Target, a TfoX/Sxy family protein from Betaproteobacteria: MTFVHGLRVRGMFSGYGIFQEDCMFALIIADQLYFKADATTRIAFEAKGLHPFTYAARGKLVEVQYFEAPPEVFDEIDAMRLWVNKALLAAIGARKPKKASLDLTPH

Starting nanobody: QVQLVESGGGLVQAGGSLRLSCAASGAYFELMDITWFRQAPGKEREFVAAVKGVGGSTTYLPSVKGRFTISRDNAKNTVYLQMSSLKPEDTAVYYCGGAFVGGSRRGGRVSYWGQGTQVTVSS

A model of the two together, with the target as the first chain:
Amino acid sequence: MTFVHGLRVRGMFSGYGIFQEDCMFALIIADQLYFKADATTRIAFEAKGLHPFTYAARGKLVEVQYFEAPPEVFDEIDAMRLWVNKALLAAIGARKPKKASLDLTPH
Amino acid sequence: QVQLVESGGGLVQAGGSLRLSCAASGAYFELMDITWFRQAPGKEREFVAAVKGVGGSTTYLPSVKGRFTISRDNAKNTVYLQMSSLKPEDTAVYYCGGAFVGGSRRGGRVSYWGQGTQVTVSS
């Protein structure tokens, strides 16, 4: 609970971003909650049959690294805590290091 | 374990005012939609007012619009229902219900219920 204390919500084009300490870890789009995922955590979403948010751009589909929240988070606080923790870790790991000595490649 | 606790009910004369509180514990309150319901004896529970966690929008039962105001204070993990111009027909047990935002495809289910607070409006 304490690490989500002080959550902030910002309006965005298609919905809302959910932040902790300026790190966006979740999205609300069309009243659906999506959690940030990385290469490791997306396996857990896919195992539950959950899909990434996808939008069309320039005639092709683009997947965003945010996946549908598992339905148990809406009724079980321990499930919400678990999946929020996964999303925060994924969001932190996705930040570009500003002065990392070894990260010289653009992504 | 989300717990919701209502307070602020009581006996009041018609035309009077009360402020109900719904205090939440153990929750990601900023992500929770809070709805007030009421139930009078022999009647079904009815919707009174709601406030969304994300975006903060509010909705009201038409018969209370203009008399009741719902608001939230995220710093105190509390939602308030300010009731004014109370009428005897407002007599009921008032309940707060909570649901995390983003569960809209679940049919708007309330996942957490308080135990209720009695409001009695005498003529």

The site ran from a helical patch of the target (F74, D75, I77, M80, R81) across hydrophobic strand residues (V9, Y16, I18, I28) to the loop at D31. All structures and binding effects here were computed rather than measured, so they could be mistaken. Numbering is sequential along each chain, and residues are the binder's unless marked as the target's.

## Step 1: F100V, V101I, G103W, R105Y

In CDR3, F100 lay against target F74, I77 and M80, and V101 against target I28, while G103 and R105 only grazed the surface. These swaps likely made the nanobody a far looser binder than the start. No reliable pose emerged. Shrinking F100 may have emptied a hydrophobic patch, but its effect was not isolated.

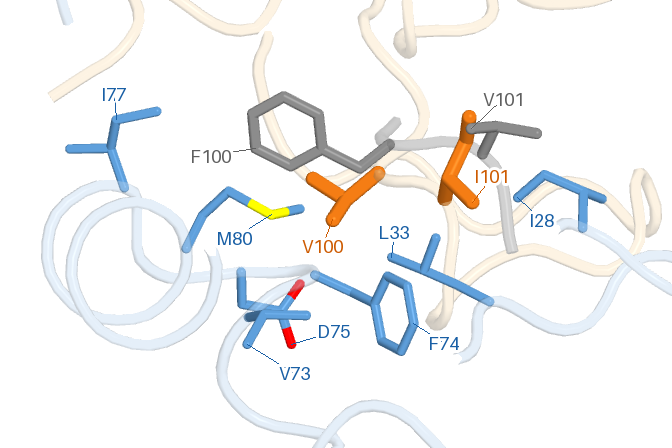
F100V and V101I overlaid on the earlier pose near target I28, F74, I77 and M80, with old side chains gray, new ones orange and target residues blue. The close-ups each come from a single predicted structure, whose polar contacts are dashed; the description keeps to bonds found in a majority of the models.

## Step 2: G108K

G108 in CDR3 had no lasting target contact. G108K was expected to leave binding about as it was. The lysine found no steady partner either, although R105 gained a hydrogen bond to target Q32. The swap was not kept.

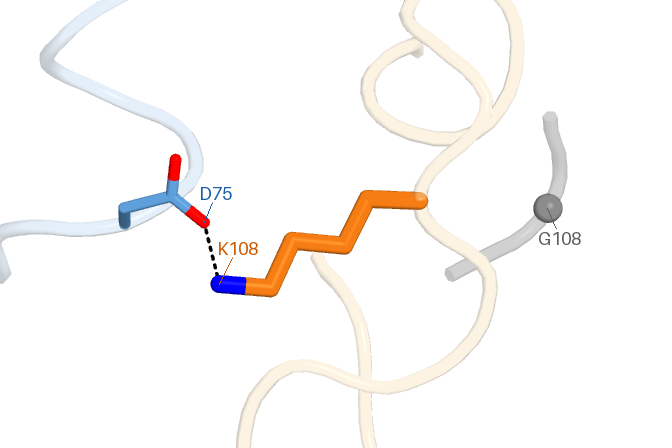
G108K near target D75, with the old binder overlaid on the new pose.

## Step 3: R105K

R105 brushed target Q32, E68 and A69. With R105K in place, predicted binding stayed about level. The lysine formed a salt bridge with target E68, but exposed charge pairs often barely repay the cost of shedding water, which may be why it did not help. The start remained the best design so far.

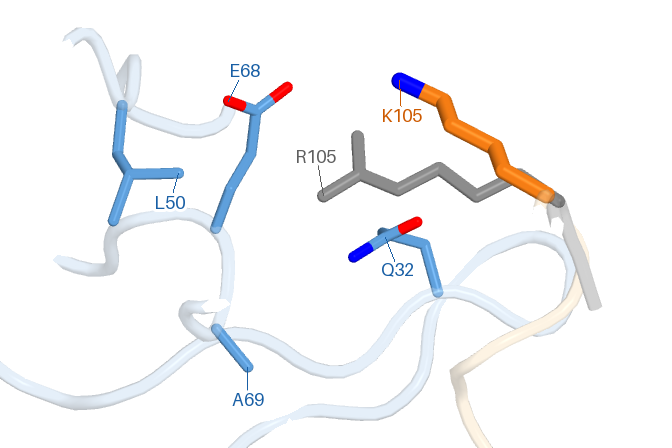
R105K beside target Q32, E68 and A69.

## Step 4: Y28F, M32I, G103A, S111A

Y28 in CDR1 rested on target V4, I77, M80 and R81. M32 had no steady contact, G103 had little, and S111 hydrogen-bonded to target D75 and the backbone of target F74. Engineered into the best design so far, these swaps roughly preserved modelled binding.

F28 traded target V4 for V84, and A103 met target F74. The S111 hydrogen bonds disappeared, as did the R109 salt bridge to target D75. Gains and losses may have cancelled, and nothing was kept.

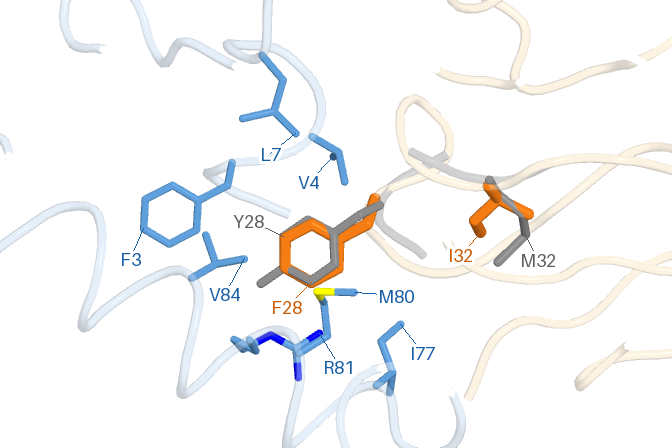
Y28F and M32I with target V4, I77, M80, R81 and V84.

## Step 5: Y28P, L31I, F100L, R106K

Y28 and F100 covered the helical patch, L31 touched target I18, and R106 lay on target F74 while pairing with target D75. Against the best design so far, this variant was predicted to be far weaker. It could not be placed with confidence. Losing both aromatic rings is a plausible cause, and proline may also have distorted CDR1.

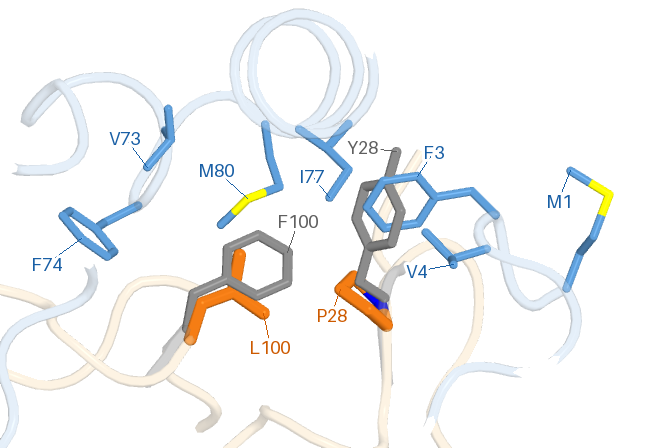
Y28P and F100L with target V4, F74, I77 and M80.

## Step 6: A27I, Y28F

A27 just reached target I77, next to Y28 on the helical patch. These swaps were expected to leave affinity essentially intact. I27 settled against target F3 and I77, and F28 added target L7 and V84, while S104 lost its hydrogen bond to the backbone of target D31. The tyrosine hydroxyl looked dispensable, but the pair was not adopted.

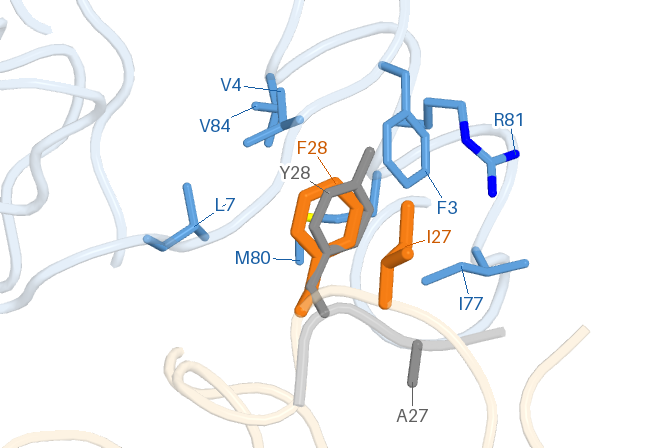
A27I and Y28F among target F3, L7, I77 and V84.

## Step 7: Y28T, E30D, S104Y, R106G

Y28 sat on the helical patch, E30 skimmed target L7, S104 bonded to target D31, and R106 engaged target F74 and D75. The swaps likely made a far looser binder than the best design so far. No dependable pose was found, perhaps because much smaller residues at 28 and 106 removed packing from both CDR1 and CDR3.

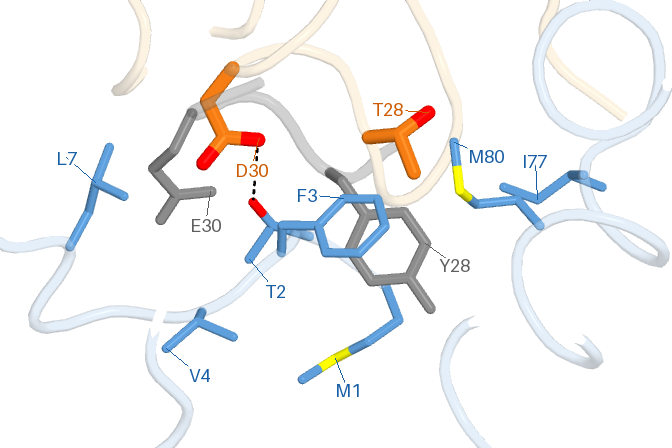
Y28T and E30D with target V4, L7, I77 and M80.

## Step 8: Y28Q, L31Q, F100M, G103P

Y28, L31 and F100 all covered hydrophobic target surface, while G103 grazed target D31 and F74. This set was expected to weaken binding greatly. The pose was too uncertain to read contacts from. Polar glutamines probably suited that surface poorly, though methionine or proline could share the blame.

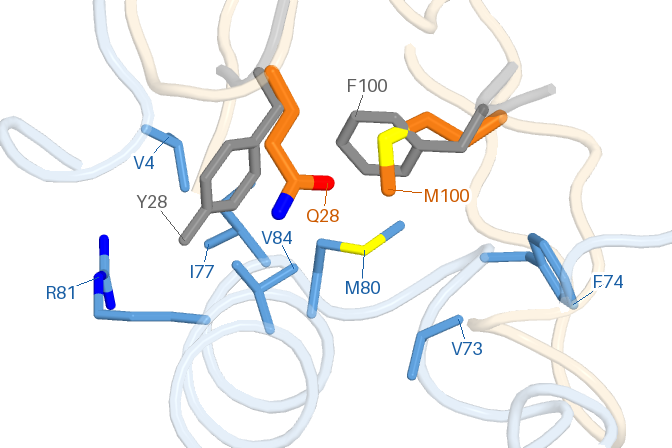
Y28Q and F100M overlaid on the earlier pose near target F74, I77, M80 and R81.

## Step 9: A27D, Y28F, R105K, G108K

A27 and R105 made only glancing contacts, G108 had no steady one, and Y28 lay on the helical patch. With these swaps in place, predicted binding rose, and this became the best design so far.

D27 formed a salt bridge with target R81, F28 reached target V84, and K105 leaned on target Q32, although S104 and R109 lost their polar contacts. The other swaps had appeared in neutral variants, which points toward D27, but they may have worked together.

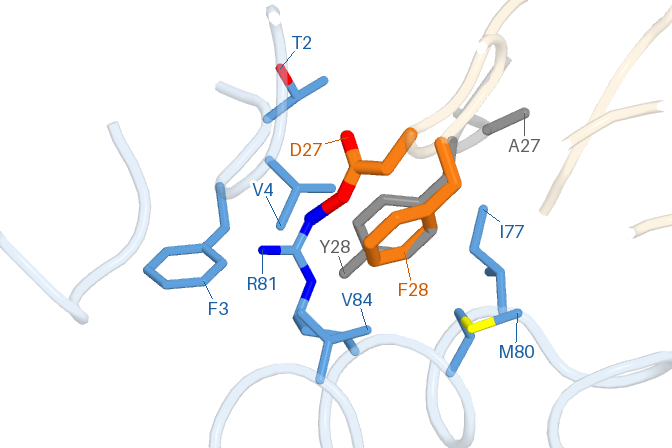
A27D and Y28F near target I77, M80, R81 and V84.

## Step 10: E30I, G103L

E30 only skimmed target G6 and L7, as G103 did target F74. Engineered into the best design so far, the pair tightened modelled binding and was kept. I30 nestled against target L7 and V9, and L103 against target F74, while F100 regained target I77. Both swaps put nonpolar side chains beside underused hydrophobic surface, a likely reason for their joint gain.

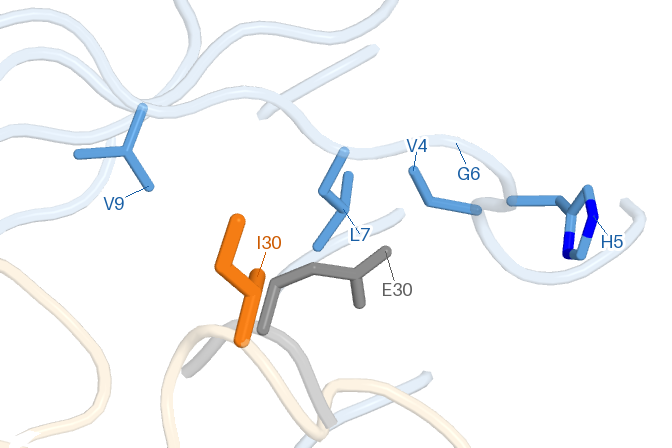
E30I beside target G6, L7 and V9.

## Step 11: F28Q, G102H

F28 contacted target L7, I77, M80, R81 and V84, and G102 made a backbone-to-backbone hydrogen bond with target D31. Compared with the best design so far, the variant was computed to be far weaker. No trustworthy pose remained. Glutamine probably could not replace the ring's packing, and histidine may have crowded the close backbone approach at 102.

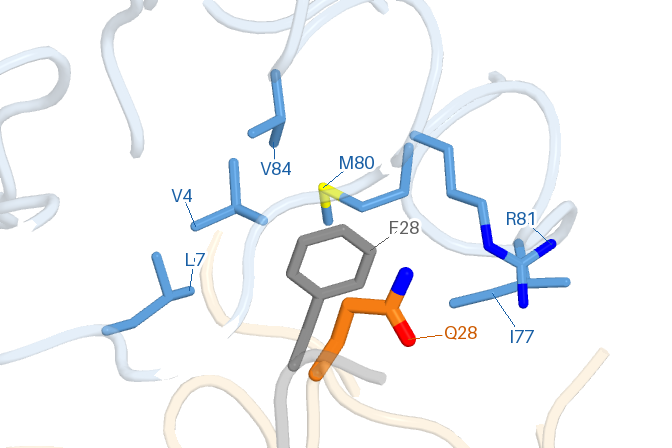
F28Q overlaid on the earlier pose among target L7, I77, M80, R81 and V84.

## Step 12: V110I

V110 in CDR3 made no persistent target contact. V110I was expected to lower affinity. Isoleucine made none either, so the contacts do not explain the loss. Valine stayed.

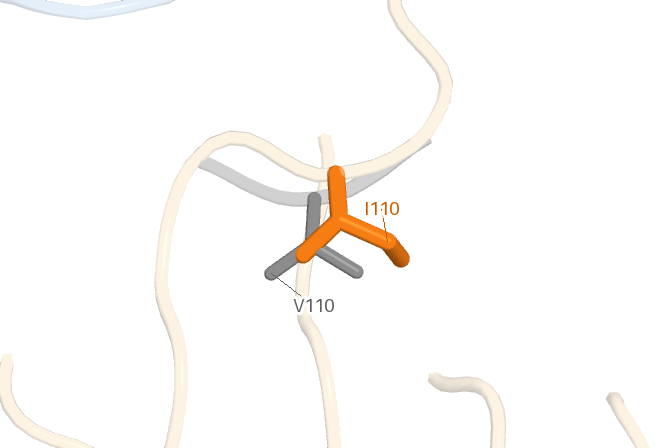
V110I, with no target residue close enough to draw.

## Step 13: D27A, L103G, K105R, S111A

D27 paired with target R81, L103 covered target F74, K105 contacted target A30 and D31, and S111 hydrogen-bonded to target F74 and D75. These swaps likely made a looser binder than the best design so far. R105 found a hydrogen bond to target Q32, but the other new residues hardly reached the target. The lost salt bridge, packing and hydrogen bonds could each have contributed.

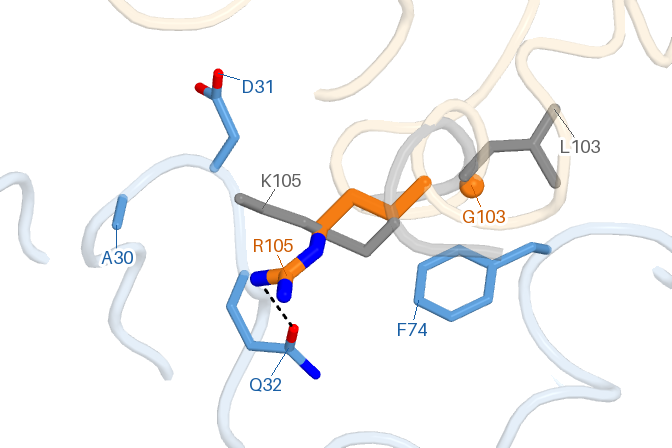
K105R and L103G near target A30, D31, Q32 and F74.

## Step 14: R106Y

By now R106 rested on target P71 and F74, without its original salt bridge. R106Y was expected to improve binding, and it was carried forward. Tyrosine touched the same residues, while K105 left target D31 and paired with target E68. An aromatic ring probably suited a proline and phenylalanine surface better than a flexible, charged arginine did.

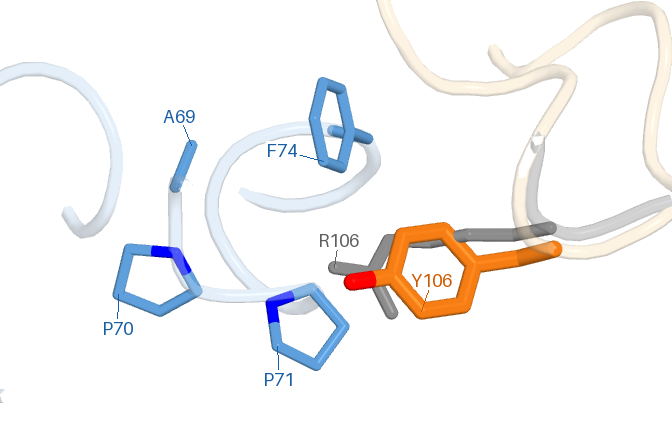
R106Y against target P71 and F74.

## Step 15: D27A, Y106R

D27 touched target V4 and paired with target R81, and Y106 lay on target P71 and F74. With both reversions in place, predicted binding fell. A27 could not form the salt bridge, and although R106 kept the same neighbors, K105 lost target E68. Undoing step 14 could account for a drop by itself, so D27's share remained unresolved.

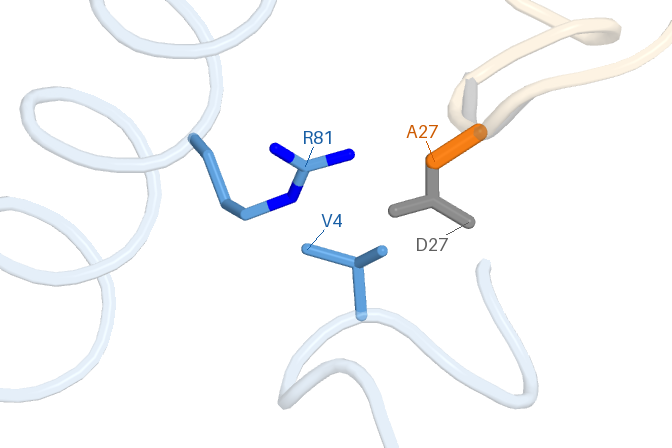
D27A beside target V4 and R81.

## Step 16: V54I, L103F

V54 in CDR2 sat on target V9, Y16 and I28, and L103 on target F74. Built into the best design so far, the pair greatly loosened modelled binding. Both new residues kept those partners, but target D75 lost its hydrogen bond from S111 and a salt bridge that K108 had by then formed. Extra bulk may have shifted the fit, though the contacts hardly explain so large a drop.

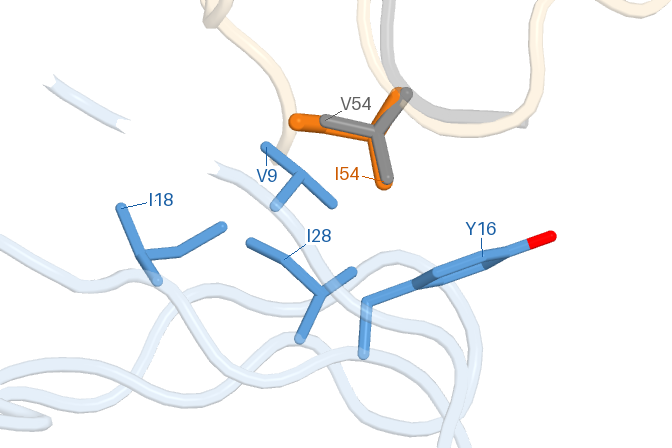
V54I against target V9, Y16, I18 and I28.

## Step 17: I30D, V101F

I30 covered target L7 and V9, and V101 touched target I28 and D31. Against the best design so far, this variant was predicted to be far weaker.

D30 lost target V9. F101 reached target L33 and F74, but L103 came off target F74, and both the G102 backbone bond and the K105 salt bridge vanished. The ring may have displaced CDR3, while aspartate put a charge against hydrophobic surface.

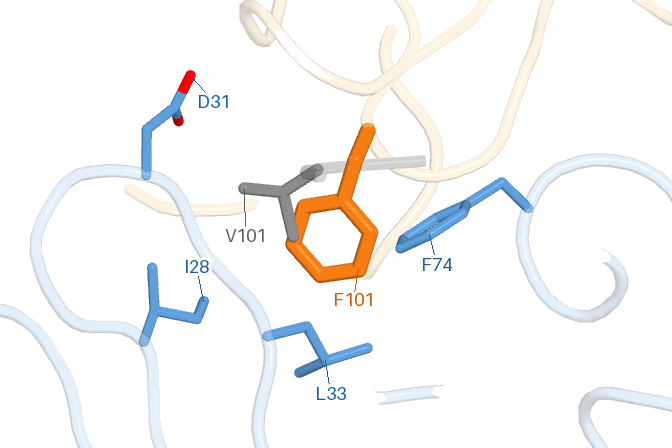
V101F among target I28, D31, L33 and F74.

## Step 18: L103W, Y112W

L103 lay on target F74, and Y112 leaned on target D75 and hydrogen-bonded to its backbone. The tryptophans were expected to leave affinity about intact. W103 spanned target F74 and D75, while W112 kept the packing without the hydrogen bond. K108 and S111 also lost their bonds to target D75. Broader packing may have offset those losses, and neither swap was kept.

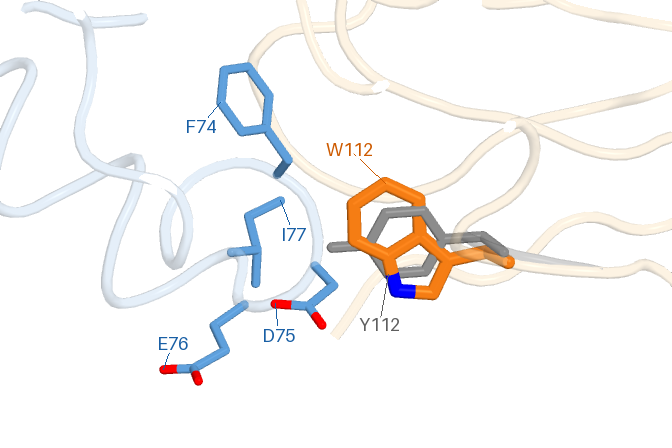
Y112W near target F74, D75, E76 and I77.

## Step 19: K105R, K108G

K105 touched target Q32 and paired with target E68, while K108 paired with target D75. The reversions likely made a looser binder than the best design so far. Both salt bridges went, along with Y112's contacts, although R105 hydrogen-bonded to target Q32 and R109 took up target D75. Each lysine had been neutral alone in the starting design, so their value probably depended on each other or on the surrounding swaps.

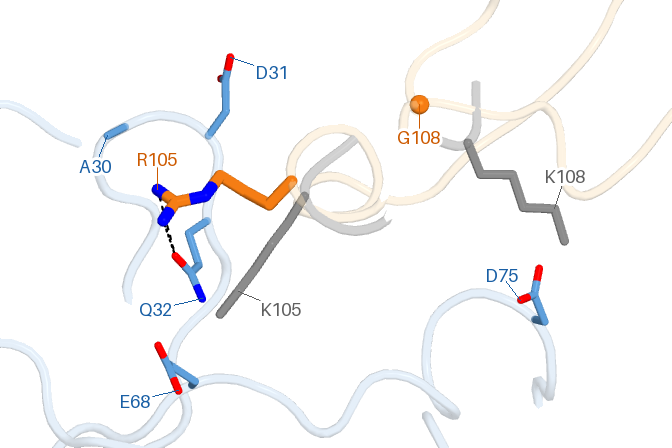
K105R and K108G with target Q32, E68 and D75.

## The final design and what the target wants

The overall best came from step 14 and carried A27D, Y28F, E30I, G103L, R105K, R106Y and G108K. It had a confidently modelled interface and was predicted to bind far better than the start.

Final sequence: QVQLVESGGGLVQAGGSLRLSCAASGDFFILMDITWFRQAPGKEREFVAAVKGVGGSTTYLPSVKGRFTISRDNAKNTVYLQMSSLKPEDTAVYYCGGAFVGLSKYGKRVSYWGQGTQVTVSS

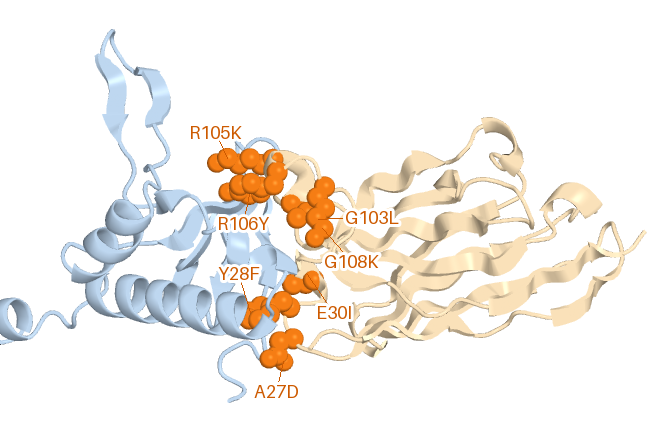
The final complex, with the target pale blue, the binder pale orange and side chains that differ from the start as orange spheres.

The predictions favored a hydrophobic center: aromatic F28 and F100 over target I77 and M80, tyrosine at 106 on target P71 and F74, and aliphatic residues at 30 and 103 against target L7, V9 and F74. Around it they favored complementary charges, with D27 facing target R81 and K105 and K108 facing target E68 and D75. Hydrogen bonds from G102 to target D31, and from S111 and Y112 to target D75, completed the interface. Only R106Y was shown to give a predicted gain on its own.

The predictions argued against nonaromatic residues at 28 or 100, an acid at 30, and extra bulk at V54, V101 or G102, though all of those were tested alongside other swaps. They also favored keeping valine over isoleucine at 110, even without a steady target contact.